Nanobody against Flavobacteriaceae gamma-glutamylcyclotransferase: a round-by-round design review

The target is gamma-glutamylcyclotransferase from Flavobacteriaceae, possibly one domain of it: MPLLFSYGTLQLPNVQISLFNRFLDGEKDSLSGFKEVKLHIKDPLVVGLSEKETHIIIEPTNNAEDIVHGIIFELTETELIRADNYETDDYKRELAMFESGKEAWVYVRK
The binder is a 114-residue nanobody (VHH), and the starting design is: QVQLVESGGGLVQVGGSLRLSCVVSGSTFDDALVGWYRQAPGKRREMVADIYNEDIIHYAGSVKGRFTISRDNAKKTSYLQMNNVKPEDTGVYYCRLLLGGLYWGQGTQVTVSS

The two are predicted to dock like this:
């Protein structure tokens, strides 16, 4: 099953039940070389689901001491597509290596 | 700082009952998913039950019908009522909170003896 690292609203139980009709299993992990940036979300469907107008997005740095903390979730390929549709056009999905040694998908600034 | 404190563990005879409590501080509670997990010696930590609200509750197959999870939002507390306990229920029971992060308690030992 695909692994997805979430640092934002995909961690929220209300978002998970709305998108996946279940709660995801997850473990804490961290991603080095990235920093968090605030993003204002205008899409009323995303804001309605998350109940938040300000989301977090990450972008790469040249500094391995910059760390993003989050949760790696195990999900199906179909659920990953639902996550893609939930994330706005500001995000792209890519594979990364995490501090645990796991490889997982992560949404980063396009 | 988010803190989860489990209590109520101990020794219980096969077929007996025990109630575990998890008190949460340093976070909102009403919109969180609260879970109970357990770990027997030499085994991976496994989900026992979780609760989002009175309509959305899940149990592991091994405990369904014997255990009941509940929450009291005013007290920021979750309860796990363990009835008709079996030797395989022995382990350390952990409370888990999922909201804008993932948080664990330190655990409370449950030992089922004959």
């Amino acid at each position: 099953m695909p692994l997805l690292f979430s640092y934002g609203t995909l961690q929220l139980p209300n978002v998970q039940i709305s998108l996946f009709n279940r709660f995801l299993d997850g473990e804490k992990d961290s991603l080095s070389g990235f920093k968090e940036v605030k993003l204002h979300i205008k899409d009323p469907l995303v804001v309605g689901l998350s109940e938040k107008e300000t989301h977090i997005i990450i972008e790469p740095t040249n500094n391995a001491e910059d760390i993003v903390h989050g949760i790696i979730f195990e999900l199906t390929e179909t659920e990953l597509i639902r996550a893609d549709n939930y994330e706005t056009d500001d995000y792209k999905r890519e594979l990364a290596m995490f501090e645990s040694g796991k490889e997982a998908w992560v949404y980063v600034r396009k | 700082q988010v803190q989860l404190v489990e209590s109520g563990g101990g020794l219980v005879q096969v077929g007996g009952s025990l109630r575990l409590s998890c008190v949460v501080s340093g976070s909102t509670f009403d919109d969180a998913l609260v879970g109970w997990y357990r770990q027997a010696p030499g085994k991976r930590r496994e989900m026992v039950a979780d609760i989002y609200n009175e309509d959305i509750i899940h149990y592991a197959g091994s405990v369904k019908g014997r255990f009941t999870i509940s929450r009291d939002n005013a007290k920021k507390t979750s309860y796990l009522q363990m009835n008709n306990v079996k030797p395989e229920d022995t382990g350390v029971y952990y409370c888990r909170l999922l909201l804008g992060g993932l948080y664990w308690g330190q655990g409370t030992q449950v030992t089922v003896s004959s």

Residues are numbered sequentially along each chain. The target site combines a helical stretch (Q11, P13, N14, Q16, I17), strand residues (G26, E27, K28, I71, F73, E74) and loops (Y7, G8, L12, N21, R22, F23, L24, D25). It offers greasy surface around L12, P13, I17, F23 and I71, acids at D25, E27 and E74, and a lysine at K28. The structures and binding outcomes described here all come out of models; none has been measured. The starting design has no pose the model trusts, so its contacts are unknown. Each round changes the running best, which is replaced only when a change is predicted to improve it.

1. Round 1 is L33Q, in CDR1. It swaps a greasy side chain for a polar one of similar length, and what L33 touches is unknown. The L33Q mutation is predicted to compromise affinity for the target, so L33 stays. Q33 has no reliable pose either. A polar side chain may suit a greasy surface poorly, but no contacts are available to test that.

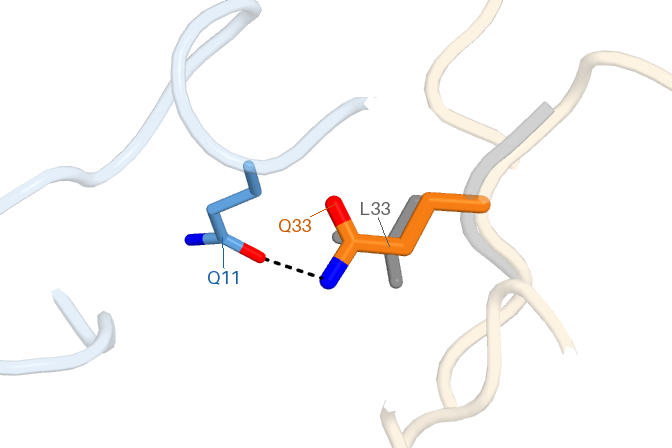
L33Q beside target residue Q11, with the old side chain in gray, the new one in orange and the target in blue; the old binder is laid onto the new pose. Only one of the repeated predictions is pictured each time, with dashes for its possible hydrogen bonds; the text follows the consensus of the predictions, so the two can differ.

2. Round 2 pairs Y52M in CDR2 with G100R in CDR3. The first replaces an aromatic ring with a flexible chain, and the second puts a long, charged side chain where there was none. The old contacts are unresolved. With Y52M/G100R, this binder is predicted to grip the target worse, and the running best is kept. The new pose is also unreliable, so neither change can be singled out.

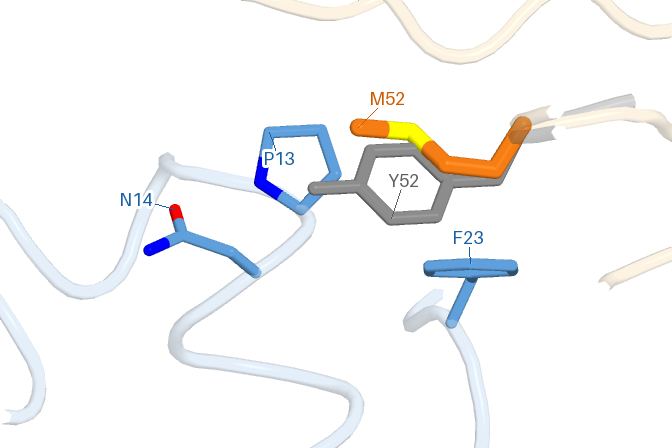
Y52M in close-up, near target residues P13, N14 and F23.

3. Round 3 is L99S, in CDR3, replacing a greasy side chain with a small polar one. L99 has no dependable contacts on record. Predicted binding to the target after L99S: unchanged, tentatively. The change is not carried forward. S99 has no trusted pose, but the result hints that this position does not depend heavily on a greasy side chain.

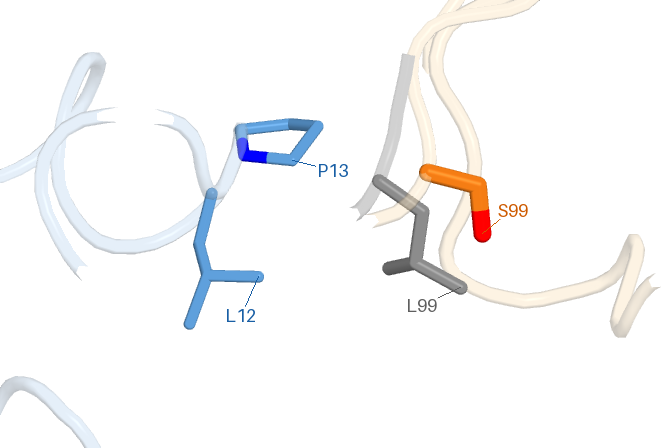
L99S in close-up, near target residues L12 and P13.

4. Round 4 is L102I, near the end of CDR3. It moves the branch point of a greasy side chain without changing its size, and L102's own contacts are unresolved. Predicted affinity annotation (L102I): improvement over the running best. I102 is carried forward. The model now gives a confident pose, in which I102 rests against the target's G26 and I71 while its backbone hydrogen-bonds to K28. A greasy side chain suits I71, but leucine is greasy too, so the contacts don't explain the gain.

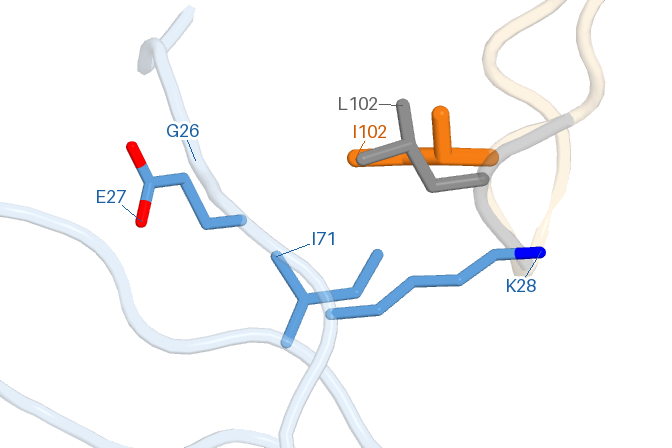
L102I in close-up, near target residues G26, E27, K28 and I71.

5. Round 5 is G100F, in CDR3. G100 has no side chain and only brushes the target's Q11 and L12. Modelled scoring of G100F against the target places it above the running best, and F100 is carried forward. The new ring sits against G8, T9 and L12, and the binder's L99 now meets L12 as well. In exchange, R96 loses a salt bridge with D25 and L98 loses P13. The likely benefit is added nonpolar surface beside L12.

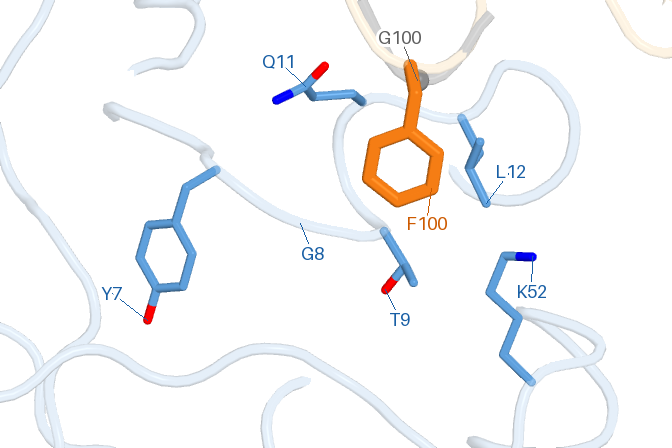
G100F in close-up, near target residues Y7, G8, T9, Q11, L12 and K52.

6. Round 6 is G101R, next door in CDR3. G101 makes a hydrogen bond to the target's Q11 through its own backbone. Here's what G101R is predicted to do to this binder: it lowers affinity, and by a large margin. G101 stays. The confident pose is gone, and with it any dependable view of that bond. A plausible reason is bulk, since arginine needs room that glycine does not.

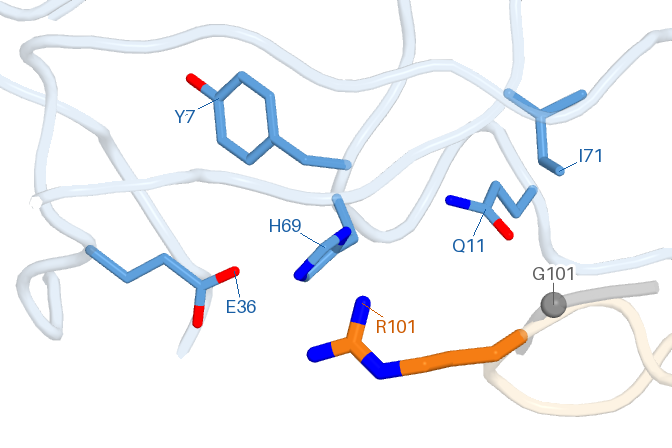
G101R in close-up, near target residues Y7, Q11, E36, H69 and I71.

7. Round 7 is L33W, back in CDR1. L33 can now be seen resting against the target's P13 and F23. The L33W mutation is predicted to compromise affinity for the target severely, so leucine is kept. W33 has no trusted pose. Tryptophan is greasy enough for this surface, so its much larger size is the likelier problem.

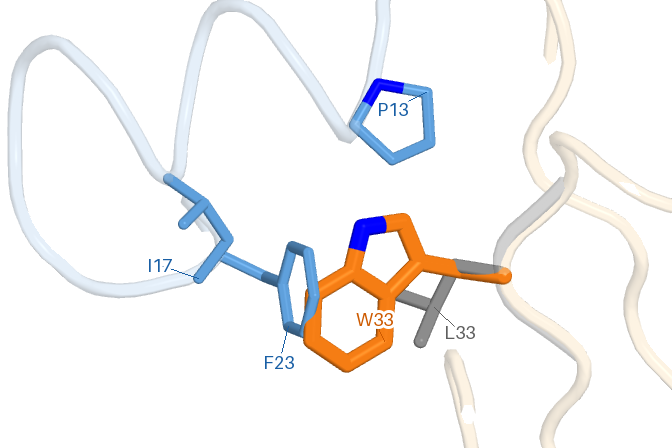
L33W near target residues P13, I17 and F23, with the variant laid onto the earlier design's pose.

8. Round 8 is H58V, at the far end of CDR2. H58 lies against the target's F23. With H58V, this binder is predicted to grip the target much worse, and H58 stays. No reliable pose remains for V58. Valine is greasy but has no ring, so the loss may reflect a missing ring-to-ring contact with F23.

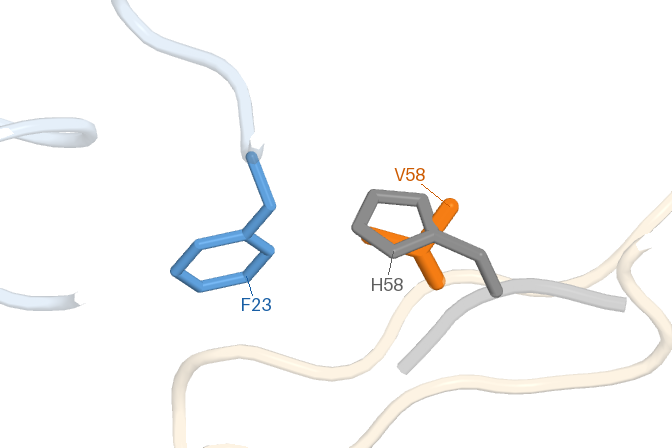
H58V in close-up, near target residue F23.

9. Round 9 is L33V, a slightly smaller greasy side chain in CDR1. L33 touches the target's P13 and F23. Predicted binding to the target after L33V: improved, and by a large margin, though tentatively. V33 is carried forward. It keeps both contacts, so the visible differences lie elsewhere: the binder's R44 and R45 form salt bridges with E74 and D25, and I56 reaches I17. L99 loses L12, and I102 loses its backbone bond to K28. The smaller side chain may let the binder settle where its arginines meet those acids.

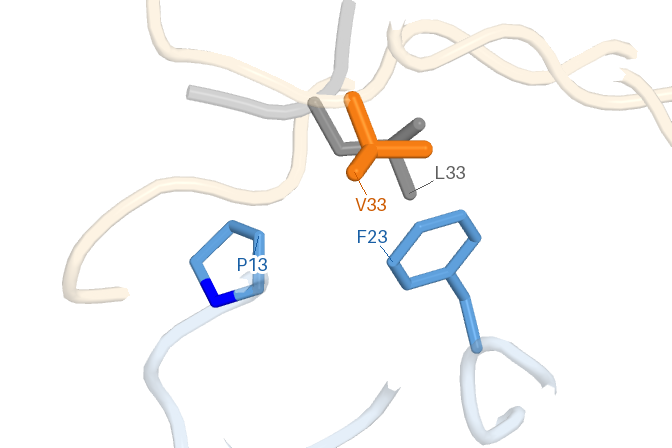
L33V in close-up, near target residues P13 and F23.

10. Round 10 is Y52R, in CDR2. Y52 lies against the target's P13 and F23. Predicted affinity annotation (Y52R): decline from the running best. Y52 stays. R52 still touches F23 but no longer P13, even though the binder's D50 gains F23 and L98 gains P13. A charged, flexible chain probably suits this greasy patch less well than an aromatic ring.

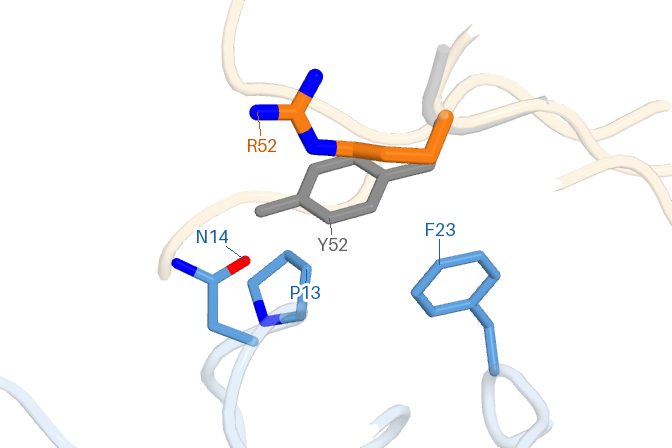
Y52R in close-up, near target residues P13, N14 and F23.

11. Round 11 pairs L99T with Y103D, both in CDR3. L99 has only light contact with the target's Q11, L12 and P13, and Y103 grazes K28. Modelled scoring of L99T/Y103D against the target places it level with the running best, so the pair is not carried forward. T99 keeps the same light contacts. D103 forms a salt bridge with K28, as opposite charges can, and the binder's W104 gains a hydrogen bond to the backbone of G26. Neither addition shows up as a predicted gain.

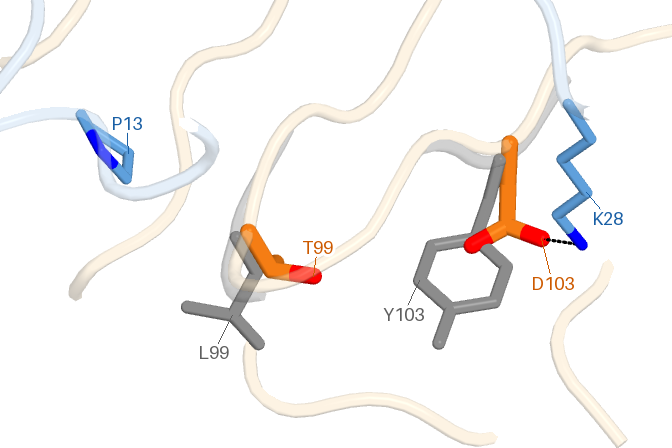
L99T and Y103D in close-up, near target residues P13 and K28.

12. Round 12 is R96Q, at the start of CDR3. The side chain of R96 hydrogen-bonds to the backbone of the target's L24. Here's what R96Q is predicted to do to this binder: it lowers affinity, and the drop is large. R96 stays. Q96 has no trustworthy pose. Glutamine can also hydrogen-bond, but it is shorter and uncharged, which may leave it unable to do arginine's job here.

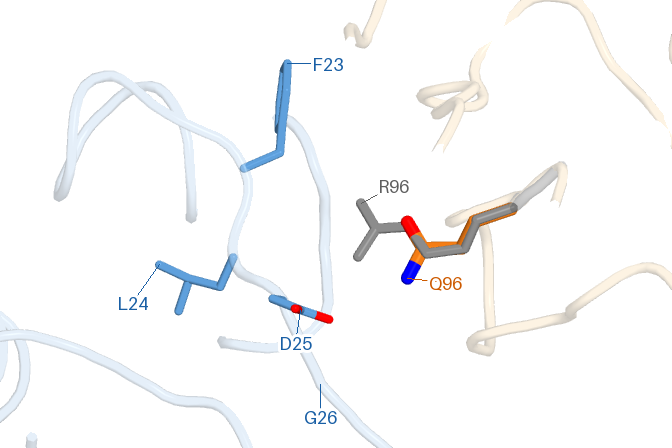
R96Q near target residues F23, L24, D25 and G26, with the variant laid onto the earlier design's pose.

13. Round 13 pairs I56Y in CDR2 with F100S in CDR3. I56 sits against the target's I17 and F23, and F100 against G8, Q11 and L12. The I56Y/F100S mutation is predicted to compromise affinity for the target badly, so both old residues stay. Neither new residue has a reliable pose. Losing the greasy ring at 100 is a reasonable suspect, but the two changes cannot be separated.

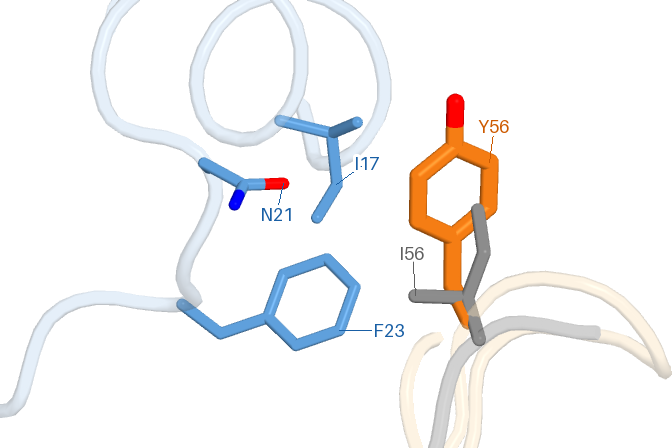
I56Y in close-up, near target residues I17, N21 and F23.

14. Round 14 pairs V33L with I102M. V33 touches the target's P13 and F23, and I102 touches G26, K28 and I71. With V33L/I102M, this binder is predicted to grip the target worse, and the running best is unchanged. Both new residues keep those contacts, M102 adds E27 and a backbone bond to K28, and L99 regains L12. However, R44 and R45 lose their salt bridges with E74 and D25, and R96 loses the backbone of L24. Those lost polar contacts may account for the decline, whichever change causes them.

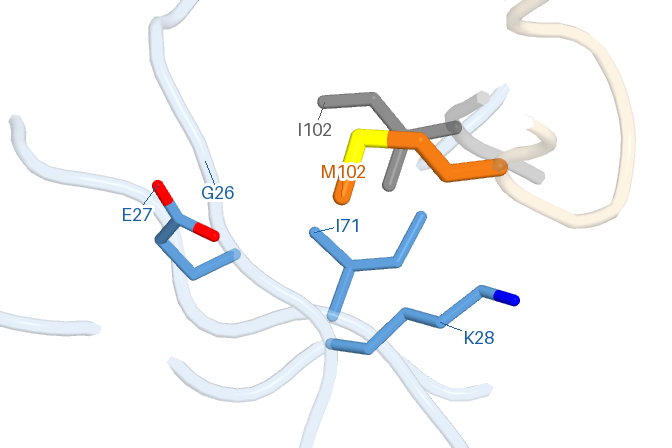
I102M in close-up, near target residues G26, E27, K28 and I71.

15. Round 15 is D31L, in CDR1, replacing an acid with a greasy side chain. D31 makes only glancing contact with the target's P13. Predicted binding to the target after D31L: much reduced, tentatively. D31 stays. L31 touches P13 just as lightly, and the only recorded loss is F100's contact with Q11. That seems too little to explain so large a drop.

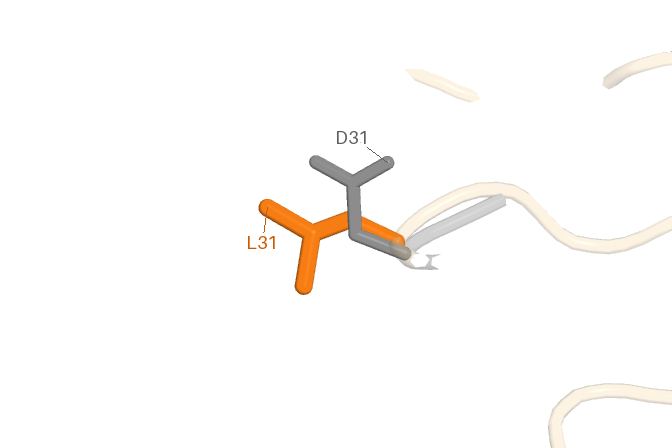
D31L in close-up, with no target residue near enough to be drawn.

16. Round 16 is Y52H, in CDR2. Y52 lies against the target's P13 and F23. Predicted affinity annotation (Y52H): steep decline from the running best. Tyrosine stays again. H52 has no dependable pose. Histidine keeps a ring, but a smaller and more polar one, which probably covers this greasy patch less well.

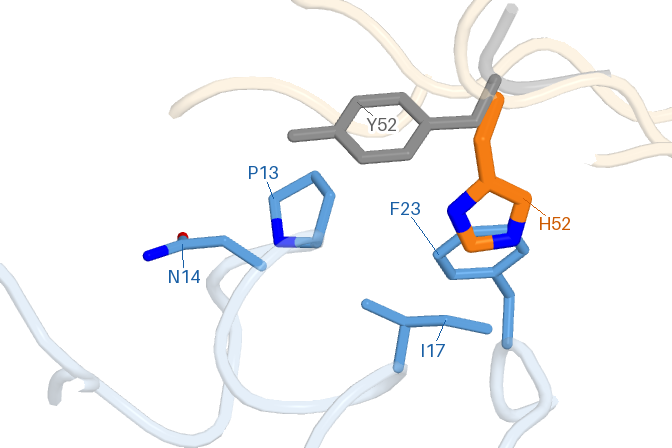
Y52H near target residues P13, N14, I17 and F23, with the variant laid onto the earlier design's pose.

17. Round 17 pairs N53T in CDR2 with L99S in CDR3. N53 has no steady contact with the target, and L99 only skims Q11, L12 and P13. Modelled scoring of N53T/L99S against the target places it above the running best, and both changes are carried forward. T53 still makes no steady contact, and S99 touches what L99 did. The binder's D50 gains F23, and W104 gains a hydrogen bond to the backbone of G26. Similar gains appear in rounds 10 and 11 without any improvement, so the contacts don't settle the cause. L99S alone is neutral in round 3, though on an earlier background.

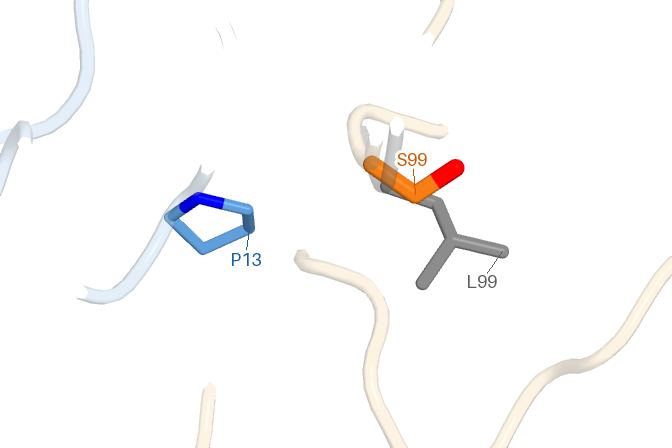
L99S in close-up, near target residue P13.

The design from round 17 is the overall best, predicted to bind far better than the start. It carries L33V/N53T/L99S/G100F/L102I: QVQLVESGGGLVQVGGSLRLSCVVSGSTFDDAVVGWYRQAPGKRREMVADIYTEDIIHYAGSVKGRFTISRDNAKKTSYLQMNNVKPEDTGVYYCRLLSFGIYWGQGTQVTVSS

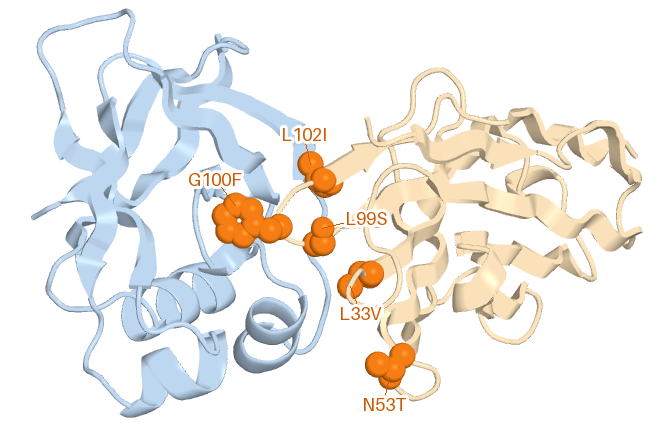
The whole modelled complex, with the target in pale blue, the binder in pale orange and the side chains that differ from the start as orange spheres.

What this target wants, as far as the predictions go, is a greasy, partly aromatic surface around P13 and F23, flanked by well-placed arginines. At position 33 they favor compact, greasy valine over leucine, and disfavor glutamine and tryptophan. At 52 they favor tyrosine; arginine and histidine both fall short, as does methionine in a paired change. H58 is best kept, at least in preference to valine, and I56 fits against I17 and F23, though it is tested only in a pair.

In CDR3, the predictions favor phenylalanine at 100 over glycine, no side chain at 101, and isoleucine over leucine at 102. R96 should stay, since glutamine fails there. R44 and R45 face the acids E74, D25 and E27 in the best design; they are never changed directly, so their value is inferred. Position 99 tolerates small polar residues. D31 is best left alone, though the contacts don't say why. The main things to avoid are bulk at 33 or 101 and the loss of the tyrosine at 52.